Mutating a minibinder against the N-terminal domain of DsbD

The target, a gammaproteobacterial protein containing the N-terminal domain of the thiol:disulfide interchange protein DsbD: MQRVISSFIVAICVFGAPPVESQGSFGSSFGAPDLLAPEQAFIVSQPRADVIEIAIADGTYLYDERTIVQNDTGDILETTRSASEMYDDPLLGPTAIHKKRLHMTVSSAPNLMVLTYQGCADIGFCYPPQQTELSFSR

The starting design, a three-helix minibinder of 80 residues: NPPTAREWLERLLEEAYRELGSEEFVEKYEDIFEEKSRELREEHWDRVDAEEAMEEFQRMLREFAEELKEDVEEEKRRRQ

The site is built largely from target loops. It includes the stretch from Asp122 to Pro128, the nearby Tyr63, Leu91 and Leu92, and a segment from Phe26 to Pro38, along with the target's N-terminal residues. All structures and outcomes here are computed predictions, so experiments could show something different. Each trial mutates the running best, which at first is the starting design.

What do Ala16Gly, Glu19Val and Glu23Pro do together? Predicted affinity falls steeply. Binder Ala16 and Glu19 originally lie against target Phe26, and the variant cannot be placed reliably. Glycine and proline both tend to weaken helices, which may be the cause.

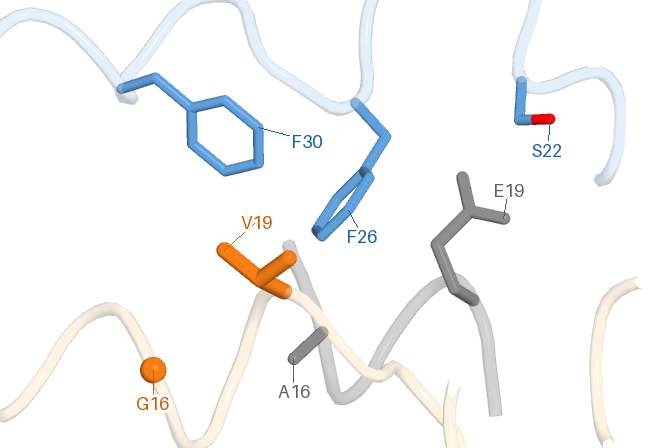
Glu19Val and Ala16Gly overlaid on the earlier pose near target Phe26, with old side chains gray, new ones orange and target residues blue. Dashes in these pictures mark polar contacts in a single prediction; only those that persist from model to model count as bonds in the text.

What about Ala16Met alone? Computed binding stays about level, and the mutation is not kept. Methionine meets target Phe26 just as alanine does, so the longer side chain finds no new partner.

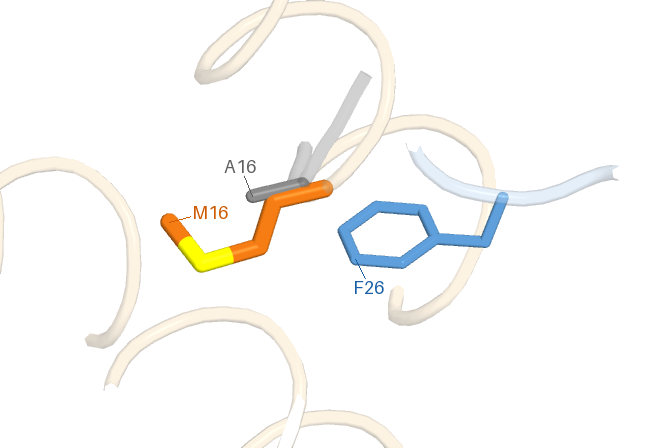
Ala16Met beside target Phe26.

How do Leu9Val, Glu14Tyr, Tyr17Gln and Phe57Ile fare? They are predicted to impair binding severely, leaving no dependable pose. The set shrinks binder Leu9, Tyr17 and Phe57, whose target partners include Ile123, Ile9 and Phe125, respectively. Lost hydrophobic packing is a plausible reason, though no single mutation can be blamed.

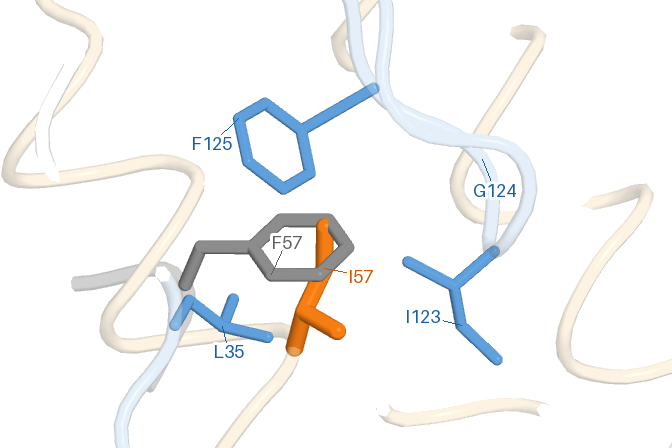
Phe57Ile with target Leu35, Ile123, Gly124 and Phe125.

What follows from Glu19Asp, Ala50Arg and Lys76Asn? Computed binding goes far down, and the binder's position becomes uncertain. Binder Ala50 normally sits against target Pro38 and Pro128, where a long, charged arginine may not fit. Shortening binder Glu19, next to target Phe26, could also contribute.

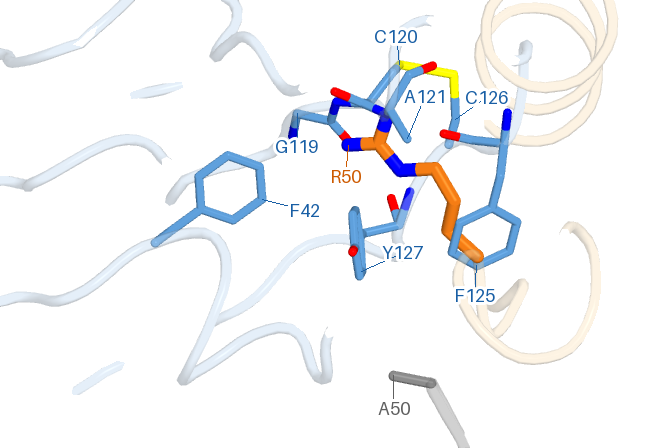
Ala50Arg overlaid on the earlier pose near target Phe125, Cys126 and Tyr127.

Do Leu12Met, Glu23Arg and Glu34Asp make a difference? Predicted affinity hardly moves, so the starting design stays. Binder Met12 keeps leucine's contact with target Phe30, Arg23 only grazes the target's N-terminal helix, and Asp34 loses glutamate's contact with target Met1. Binder Gln58 gains a hydrogen bond to the backbone of target Leu35, without net benefit.

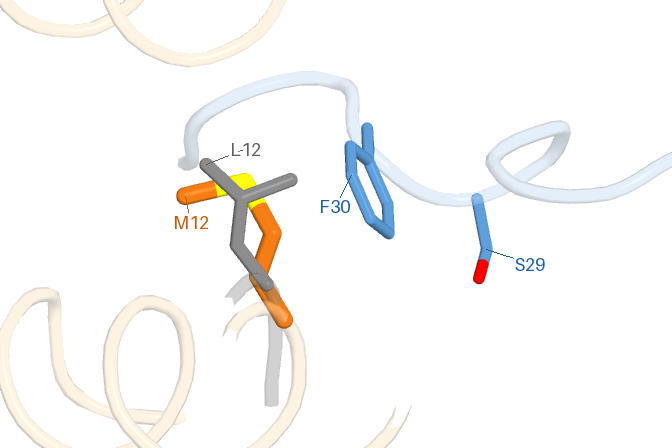
Leu12Met beside target Ser29 and Phe30.

What does Glu27Asp do? It leaves computed binding essentially unchanged and is dropped. This second-helix position has no lasting target contact as glutamate and merely brushes target Ile5 as aspartate, with the same charge.

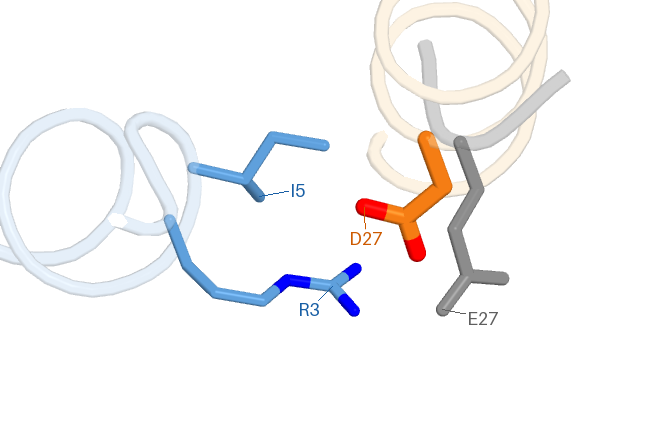
Glu27Asp near target Arg3 and Ile5.

How does the complex respond to Phe57Gln? The mutation is predicted to destabilize it. From the binder's third helix, phenylalanine covers target Leu35, Ile123, Gly124 and Phe125, while glutamine reaches only Leu35 and Phe125. A polar amide seems a poor substitute for a broad ring on this nonpolar surface, despite new contacts elsewhere.

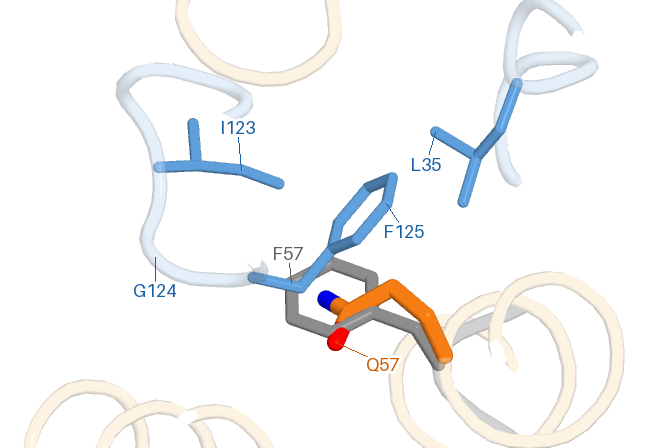
Phe57Gln among target Leu35, Ile123, Gly124 and Phe125.

And Arg41Trp? Predicted affinity falls. The binder's arginine hydrogen-bonds to the backbone of target Gly124. Tryptophan gives up that bond and settles against target Leu91 and Cys126, while binder Trp45 loses target Leu91 and Leu92. The new ring may be competing for a surface that its neighbor already covers.

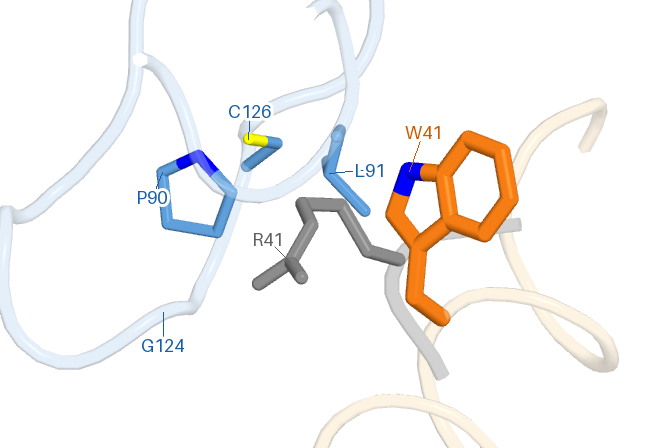
Arg41Trp with target Leu91, Gly124 and Cys126.

What comes of Glu23Met? Computed binding is much the same, and the mutation is set aside. Glutamate has no regular partner, whereas methionine reaches Ile9 and Cys13 on the target's N-terminal helix. Binder Trp45 meanwhile loses target Cys126, which might offset any gain.

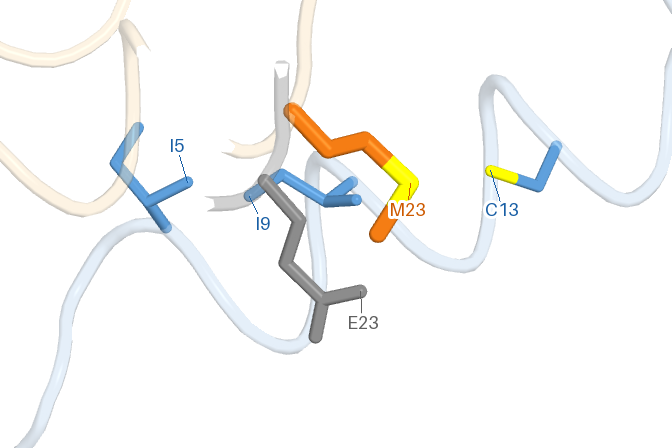
Glu23Met beside target Ile5, Ile9 and Cys13.

What is the effect of Trp45Ala? It is predicted to impair binding drastically, and no trustworthy pose remains. From a binder loop, tryptophan contacts target Tyr63, Arg66, Leu91, Leu92, Gln118 and Cys126, and its backbone hydrogen-bonds to Gln118. Alanine's methyl group cannot fill that space. As the only mutation in this trial, it points to Trp45 as an anchor.

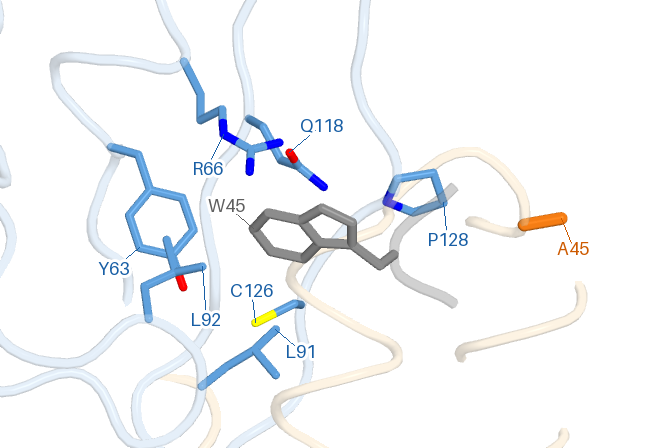
Trp45Ala overlaid on the earlier pose among target Tyr63, Arg66, Leu91, Leu92, Gln118 and Cys126.

Where do Glu10Ile, Arg41Asn, Phe57His and Gln58Met lead? Computed binding goes down. Binder Ile10 retains target Phe8, Asn41 hydrogen-bonds to the backbone of target Gly124 and Cys126, and Met58 rests on target Ala32 and Leu35. His57, however, keeps only target Phe125. That loss echoes Phe57Gln and may outweigh the gains, but this trial does not isolate it.

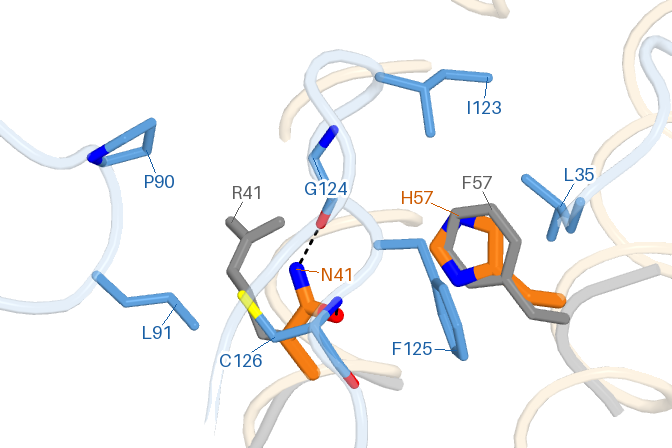
Arg41Asn and Phe57His with target Leu35, Leu91 and Ile123 through Cys126.

What happens with Asp31Glu, Phe33Tyr and Leu40Glu? The set is predicted to destabilize the complex greatly. In the running best, binder Asp31 forms a salt bridge with target Arg3, and Phe33 touches target Ile123. Added polarity at binder positions 33 and 40 might disturb packing, but the variant has no reliable structure to show the cause.

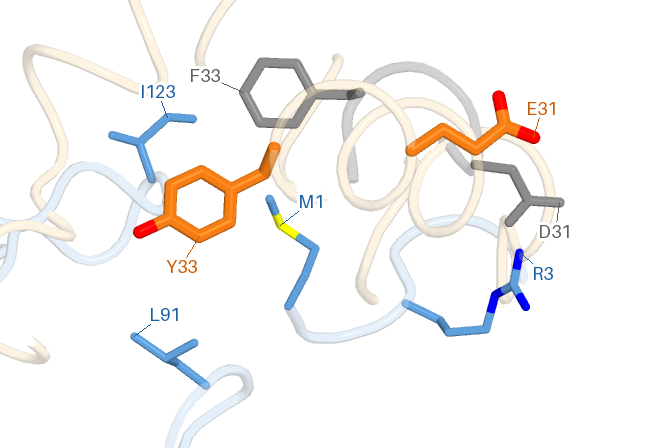
Phe33Tyr and Asp31Glu overlaid on the earlier pose near target Arg3 and Ile123.

How about Arg6Lys, His44Tyr and Asp49Met? Predicted affinity drops sharply, with no convincing placement of the binder. Beforehand, binder Arg6 lies against target Asp122, while His44 and Asp49 only skim the area around target Pro128. These contacts do not explain so large a loss.

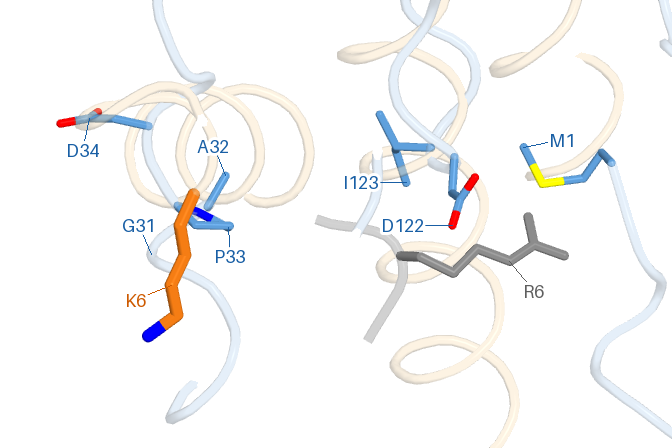
Arg6Lys overlaid on the earlier pose near target Pro33, Asp122 and Ile123.

Does Glu15Tyr shift the balance? Computed binding holds roughly steady, and the mutation is not adopted. Tyrosine keeps target Phe26 and adds Phe30, but loses glutamate's hydrogen bond to the backbone of target Gly27. Binder Glu19 and Val72 also leave Phe26, so the result looks like an even trade.

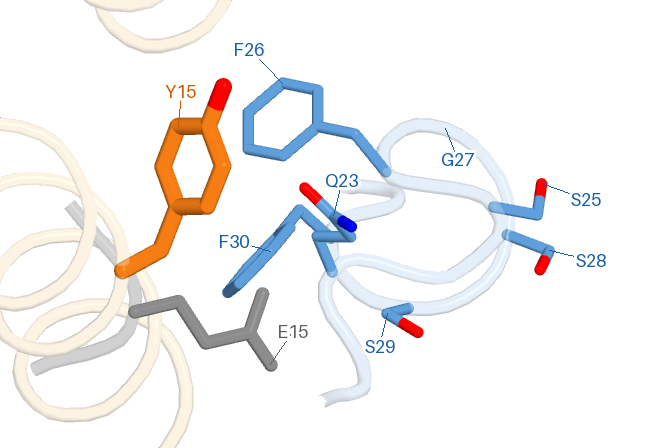
Glu15Tyr beside target Phe26, Gly27 and Phe30.

What does Phe57Ile do by itself? It is predicted to impair binding. Like glutamine, isoleucine keeps target Leu35 and Phe125 but loses Ile123 and Gly124, and binder Ala53 and Met54 also part from Phe125. Hydrophobicity alone appears insufficient here, and the size and flat shape of the phenyl ring probably matter too.

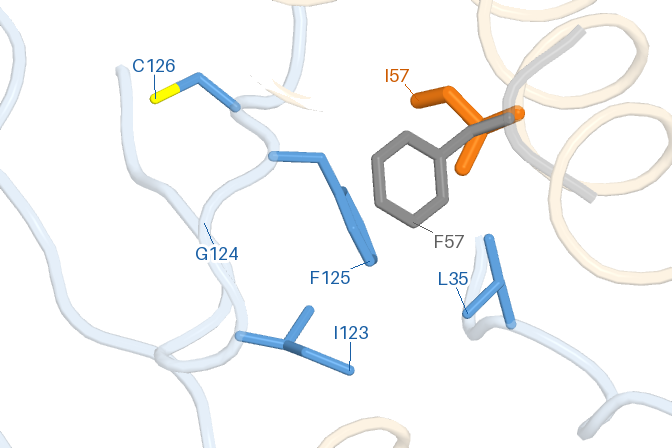
Phe57Ile with target Leu35 and Ile123 through Cys126.

How does Ala5Gly fare? Predicted affinity rises, and this variant becomes the running best. Alanine, in the loop before the binder's first helix, presses on target Ile123, which glycine only brushes. Binder Trp8 now reaches Ile123, and the backbone of binder Arg6 hydrogen-bonds to target Asp122. Removing the methyl group may let the start of the helix sit more snugly.

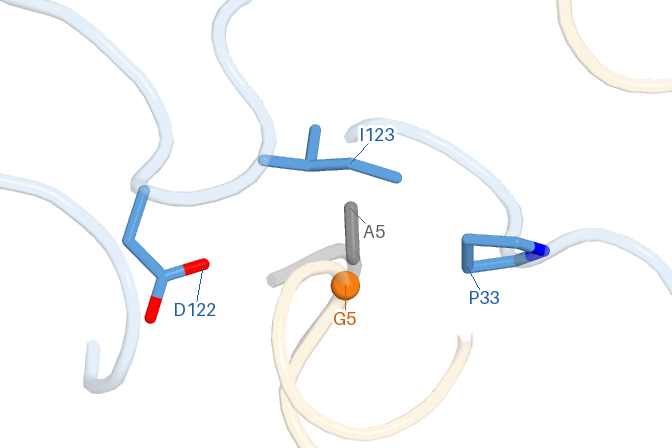
Ala5Gly near target Pro33, Asp122 and Ile123.

With Gly5 in place, what do Pro3Phe, Arg11Glu, Arg47Gly and Lys69Glu do? Together they are predicted to improve binding, and all are carried forward. Binder Phe3 meets target Pro33, where the old proline had no stable contact. Binder Glu11 and Glu69 keep their predecessors' target partners, Phe30 and Phe26, and position 47 stays at the fringe. Aromatic rings pack well on proline, so Phe3 is a plausible but unproven contributor. The gain comes even though the backbone bond from binder Arg6 to target Asp122 disappears.

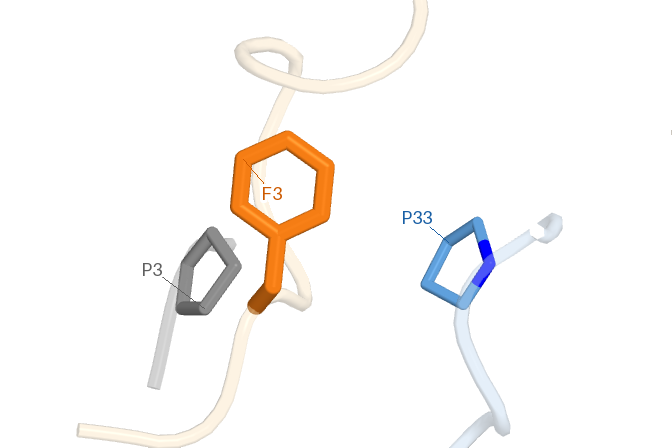
Pro3Phe beside target Pro33.

What results from adding Arg6Lys, Ser37Ala and Val48Gly? Computed binding goes up, giving a new running best. Locally little changes: binder Lys6 still meets target Asp122, and Ala37 and Gly48 only graze the target. Elsewhere, binder Glu30 gains a salt bridge with target Arg3, and binder Leu9 and Glu23 reach target Met1 and Ile9, while binder Arg41 loses its bond to target Gly124. The benefit may therefore be indirect. Arg6Lys also appears in a set that fares very badly, a reminder that a group's outcome says little about any one member.

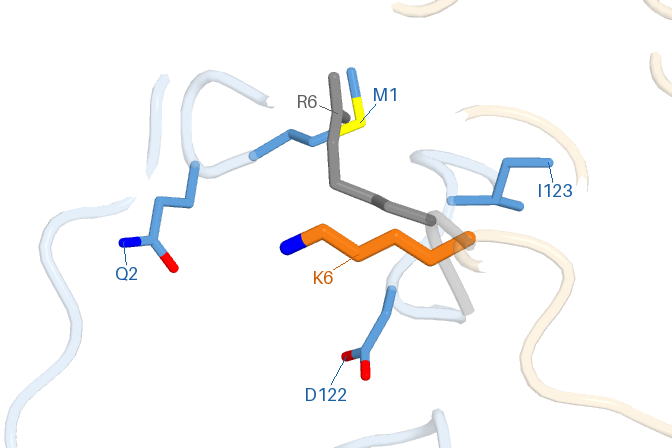
Arg6Lys with target Met1, Gln2, Asp122 and Ile123.

This last variant is the best overall, with predicted binding far better than at the start. It carries Pro3Phe, Ala5Gly, Arg6Lys, Arg11Glu, Ser37Ala, Arg47Gly, Val48Gly and Lys69Glu.

Its sequence: NPFTGKEWLEELLEEAYRELGSEEFVEKYEDIFEEKARELREEHWDGGDAEEAMEEFQRMLREFAEELEEDVEEEKRRRQ

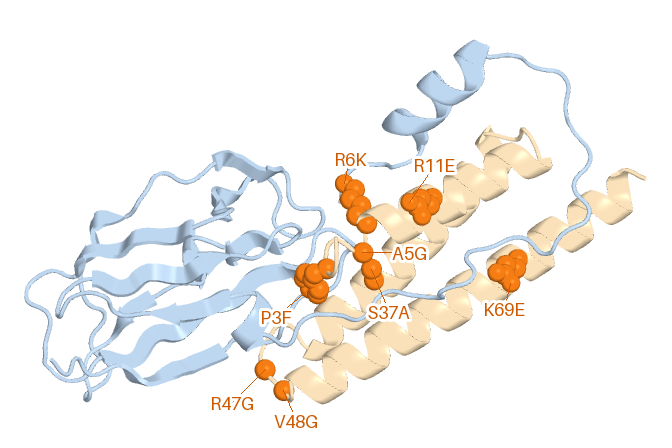
The whole final complex, with the target pale blue, the binder pale orange and side chains that differ from the start as orange spheres.

The predictions favor a binder built around two aromatic residues: tryptophan at position 45, against target Tyr63, Arg66, Leu92, Gln118 and Cys126, and phenylalanine at 57, across target Leu35 and Ile123 through Phe125. They prefer glycine to alanine at binder position 5, and arginine to tryptophan at 41. In the final model, binder Trp8, Met54 and Leu61 add nonpolar packing along the target segment from Ala32 to Ala37, the first and third helices surround target Phe26, and the acidic binder residues Glu30, Asp31 and Glu34 pair with target Arg3.

The clearest things to avoid are stripping the ring from Trp45, replacing Phe57 with a polar or branched side chain, and placing a second bulky ring at 41. Grouped mutations suggest, less firmly, keeping binder position 50 small and keeping glycine and proline out of the helices. Larger side chains at binder positions 15, 16 and 23 can be tolerated, but those tried alone bring no predicted gain in affinity.